# Mutating a minibinder against a Streptomyces DUF4440 protein

The target is a DUF4440 domain-containing protein from Streptomyces.

Target sequence (possibly one domain of the protein): MTAADTTSVTEEVLAFEDRRWQALIAQDIGTLRSLFDEELSYTHSNGLVDTAASYLGSLEAGTVRYVAVDRSDTRVTVYGPTSIVTGEARISAELNGDVIEIRSRYSAVWTTANGTWRFICWHASPVLAS

Starting minibinder: SRRKRRRLAALAPPIAVLRPLFRAQKRKVEEARERGVDPSSPEARRDALLLLRIQDLYVEYVFKASYVARQ

All structures here are computer models, so every effect on binding is a prediction and not a measurement.

## Design 1: F22N + F63T

With F22N + F63T, predicted binding is far weaker than for the starting design, our first incumbent. The binder's Phe22, on helix 1, lies against target Asp98 and Ile100, while its Phe63, on helix 2, covers target Thr63, Val64 and Leu95. Trading both rings for small polar groups leaves no reliable docked structure, though either mutation could be responsible.

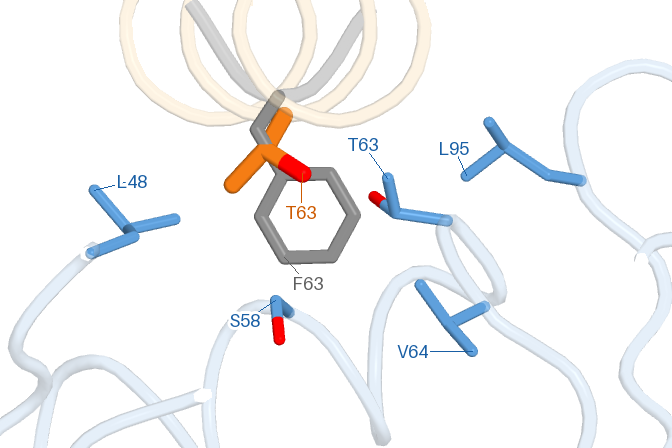
F63T beside target Leu48, Thr63, Val64 and Leu95, with the old side chain gray, the new one orange and the target's residues blue. Dashes in these pictures mark polar contacts in a single prediction; the text goes by what most predictions agree on, which may be fewer bonds.

## Design 2: F63N

F63N alone makes the binder less likely to bind, by the model. Asparagine only grazes target Leu48, Thr63, Val64 and Leu95. A polar amide is probably a poor partner for this largely greasy patch.

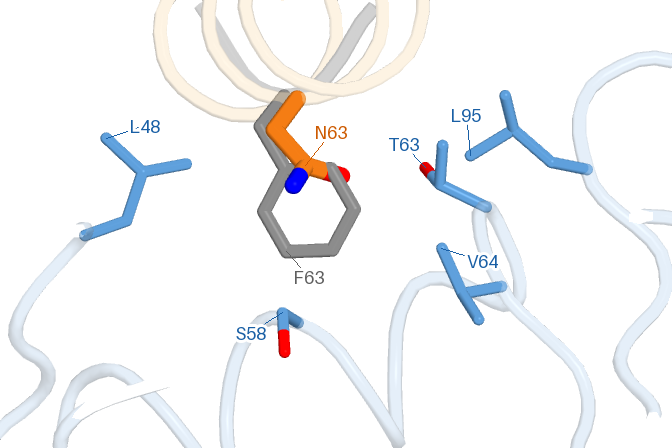
F63N near target Leu48, Thr63, Val64 and Leu95.

## Design 3: F63V

Predicted binding is stronger with F63V, which becomes the incumbent. Valine only brushes target Leu48, Thr63 and Leu95, so the contacts don't explain its advantage over phenylalanine. Its contrast with asparagine suggests that the site suits a compact, nonpolar side chain.

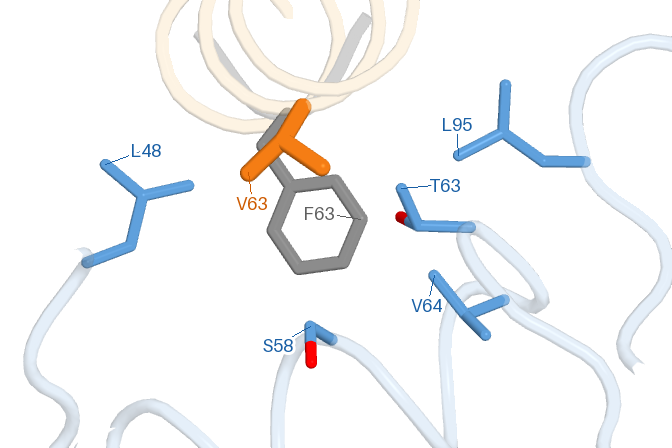
F63V near target Leu48, Thr63, Val64 and Leu95.

## Design 4: R45H

R45H leaves predicted binding about the same, and the incumbent stays. On helix 2, arginine skims target Ala129 and histidine skims Leu128 instead. Binder Leu52 also settles against target Pro126, to no evident benefit.

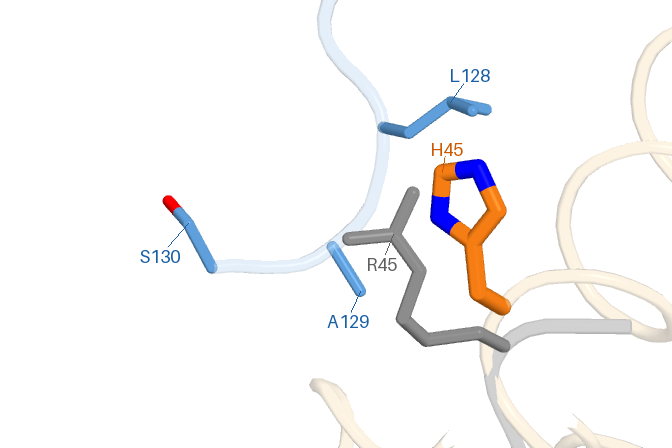
R45H beside target Leu128, Ala129 and Ser130.

## Design 5: Q55Y

The model rates Q55Y far less likely to bind. Gln55, on helix 2, rests on target Ile100 and hydrogen-bonds to the backbone of Glu101. Tyrosine yields no trustworthy complex, perhaps because its rigid ring cannot reproduce the slender amide's fit against that strand.

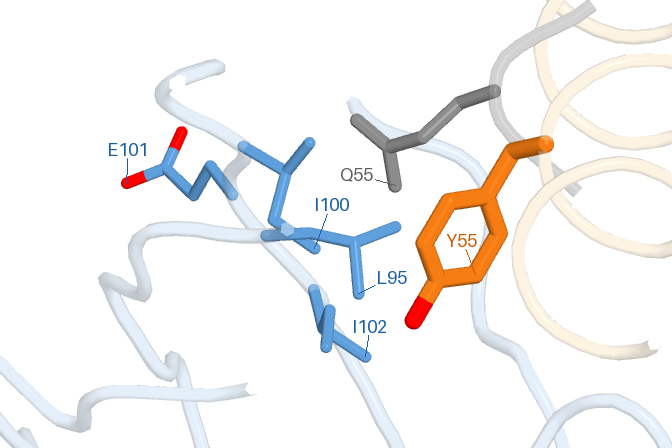
Q55Y with target Leu95, Ile100, Glu101 and Ile102.

## Design 6: R45L + Y58Q

R45L + Y58Q sharply weakens predicted binding, and the model cannot place the binder with confidence. Arg45 is peripheral, whereas Tyr58, on helix 2, lies against target Leu95 and Asp98 and hydrogen-bonds to Asn96 and Asp98. Losing tyrosine is the likelier cause, although this pair cannot establish that.

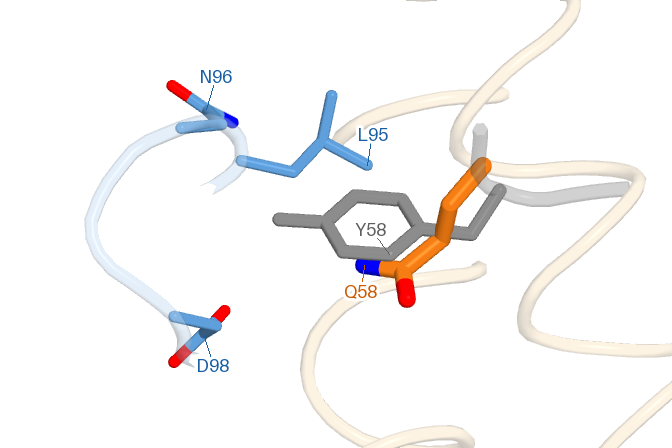
Y58Q with target Leu95, Asn96 and Asp98.

## Design 7: V59A

Predicted binding is weaker with V59A. Val59, on helix 2, nestles against target Leu95 and Ile100, but alanine scarcely reaches Leu95. The lost hydrophobic packing seems to outweigh a contact gained between binder Arg70 and target Gly57.

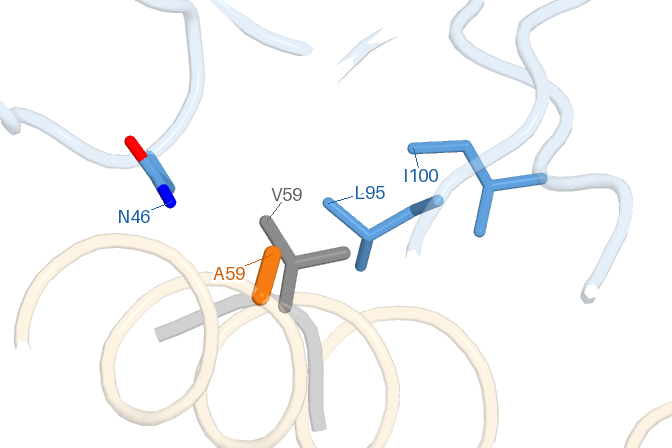
V59A among target Asn46, Leu95 and Ile100.

## Design 8: R19K

R19K is more likely to bind, by the model, and takes over as the incumbent. Lysine, on helix 1, keeps arginine's hydrogen bond to the backbone of target Asn96 and its salt bridge with Asp98. Nearby, binder Arg23 gains a hydrogen bond to the target's Gly97 backbone, and binder Tyr58 presses against Asn96. The smaller charged tip may let its neighbors fit this turn more closely.

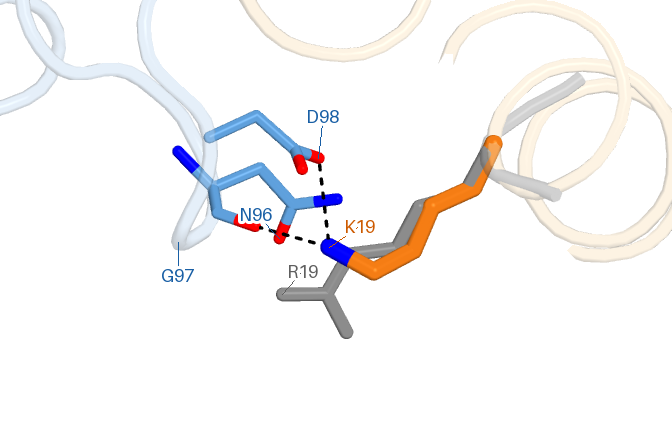
R19K at target Asn96, Gly97 and Asp98.

## Design 9: R5Q

With R5Q, predicted binding is essentially unchanged. Neither side chain makes lasting contact with the target from this spot early in helix 1, and the mutation is not kept.

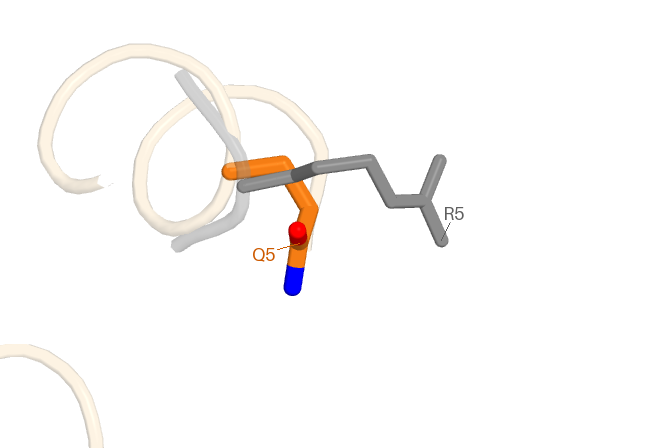
R5Q, with no target residue close enough to draw.

## Design 10: K19S + R23L

K19S + R23L gives weaker predicted binding. On the binder, Ser19 hydrogen-bonds to target Asp98 and Leu23 leans on it, but the salt bridges disappear, as do the bonds to the Asn96 and Gly97 backbone. Binder Val59 also slips off target Ile100. Positive charge probably matters here, though the two mutations' shares are unknown.

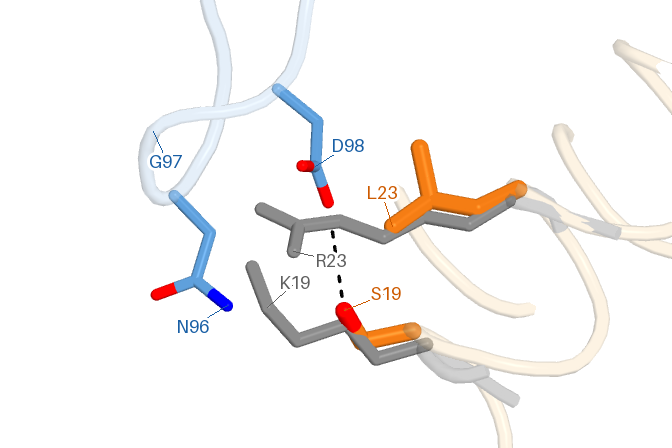
K19S + R23L at target Asn96, Gly97 and Asp98.

## Design 11: F22W + V59L

By the model, F22W + V59L is much less likely to bind, and no dependable binding arrangement emerges. Binder Phe22 and Val59 both rest on target Ile100. Enlarging them together may crowd that spot, even though both stay hydrophobic.

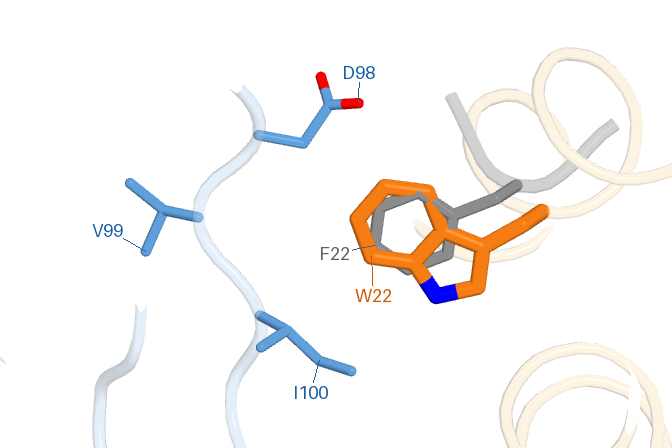
F22W beside target Asp98, Val99 and Ile100.

## Design 12: F22L + S66G

Predicted binding is far weaker for F22L + S66G. Leucine gives up the ring's contact with target Asp98 and hardly meets Ile100. On helix 2, glycine loses serine's hydrogen bond and packing with target Thr63, and may also loosen the helix.

Binder Arg70 gains contact with target Gly57, but Arg23 loses its Gly97 bond and its packing on Asp98, and Val59 leaves Ile100. The damage cannot be assigned to either mutation alone.

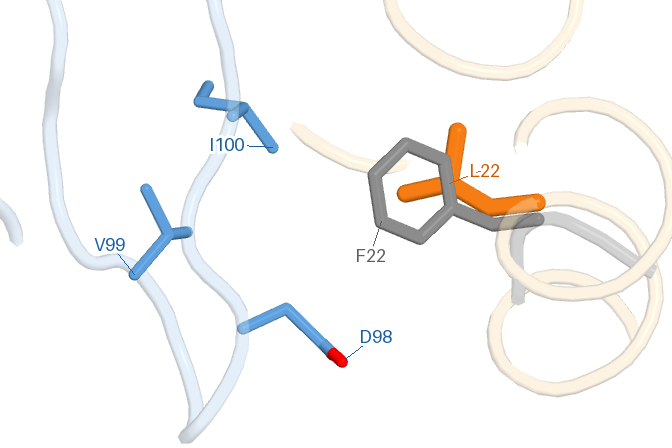
F22L beside target Asp98, Val99 and Ile100.

## Design 13: A48F + D56H

A48F + D56H, both on helix 2, makes binding less likely in the model. Phenylalanine reaches target Ser130, where alanine just grazed Leu128 and Ala129, and histidine sits against target Asn46 as aspartate did. These contacts offer no clear reason for the decline.

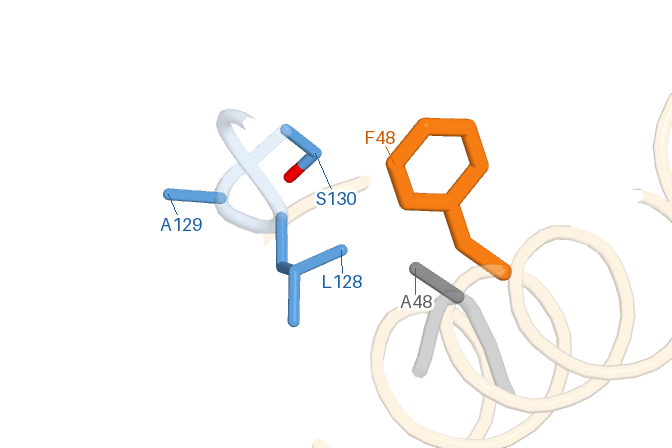
A48F near target Leu128, Ala129 and Ser130.

## Design 14: K64Q + Y67K

K64Q + Y67K strengthens predicted binding, and both mutations pass into the new incumbent. On helix 2, position 64 has no persistent target contact before or after. Tyr67 has none either, but Lys67 forms a salt bridge with target Asp50. Binder Ala48 and Arg70 also gain packing on target Leu128 and Gly57, respectively. The new charge pair is a plausible explanation, but Y67K is never tested alone.

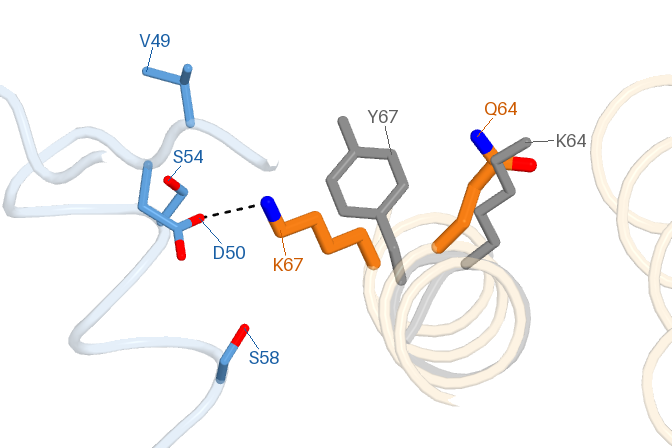
K64Q + Y67K with target Val49, Asp50, Ser54 and Ser58.

## Design 15: K67E + R70P

With K67E + R70P, the binder is far less likely to bind, by the model. Glutamate loses the salt bridge to target Asp50 and might be repelled by it. Proline abandons Arg70's packing on target Gly57 and Ala61 and its hydrogen bond to Ser58, and may distort the end of helix 2. Binder Ala48 also loses target Leu128. Either mutation could contribute.

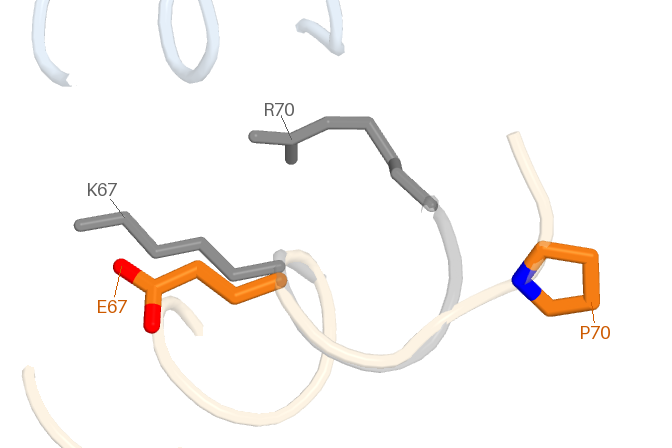
K67E + R70P, with the old binder laid onto the new pose and no target residue close enough to draw.

## Design 16: Y58D

Y58D greatly weakens predicted binding, leaving no credible docked structure. Aspartate probably cannot replace tyrosine's packing on target Leu95 or reach its hydrogen-bond partners, and it would bring negative charge near Asp98. Together with the earlier design containing Y58Q, this suggests a need for the hydroxyl-bearing ring.

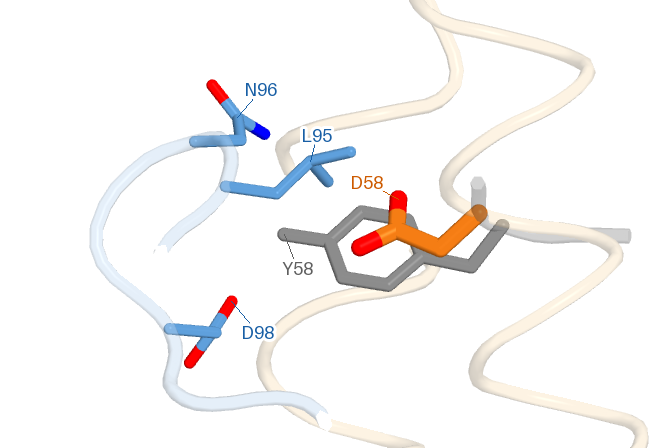
Y58D laid onto the earlier design's pose, with target Leu95, Asn96 and Asp98.

## Design 17: L52M

Predicted binding holds roughly steady with L52M, so the incumbent remains. Leucine, on helix 2, rests on target Pro126, while methionine lightly touches Pro126 and Leu128, and binder Arg70 loses its contact with target Gly57. This edge appears to accept either nonpolar side chain.

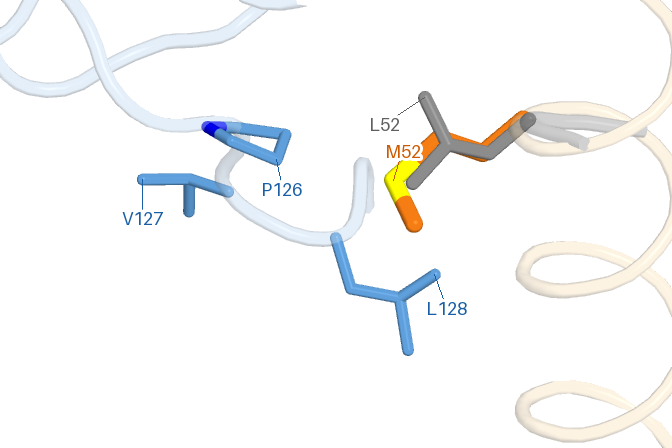
L52M beside target Pro126, Val127 and Leu128.

## The final design

The best overall is design 14, carrying R19K + F63V + K64Q + Y67K. Its predicted binding is far stronger than the starting design's, and the model is confident in its interface.

Final sequence: SRRKRRRLAALAPPIAVLKPLFRAQKRKVEEARERGVDPSSPEARRDALLLLRIQDLYVEYVVQASKVARQ

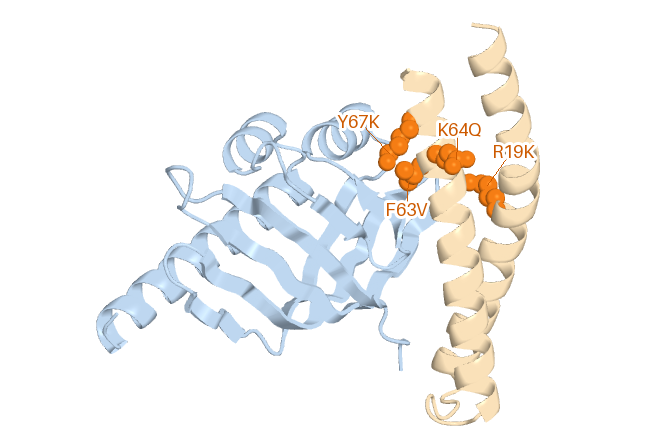
The final complex, with the target pale blue, the binder pale orange and side chains that differ from the start as orange spheres.

## What this target wants

The predictions favor a close fit around target Leu95 through Glu101. Binder Tyr58 supplies both packing and hydrogen bonds, Gln55 offers an amide to the target's backbone, and Val59 and Phe22 cover its hydrophobic side chains. Every design that changes one of these fares worse, though Phe22 is only changed alongside other residues. At binder position 63, facing target Leu48, valine is preferred to phenylalanine or asparagine.

Around that core, the models favor positive charge opposite the target's aspartates: Lys19 and Arg23 at Asp98, and Lys67 at Asp50. Binder Lys26 hydrogen-bonds to the target's Val99 backbone, while Ser66 and Arg70 bond to target Thr63 and Ser58, although none is tested alone. Binder positions 5, 45 and 52 tolerate the single mutations tried.

The predictions argue against a bulky ring at 55, a shorter side chain at 59, acids facing the target's aspartates and, less certainly, enlarging 22 and 59 together or placing glycine or proline late in helix 2.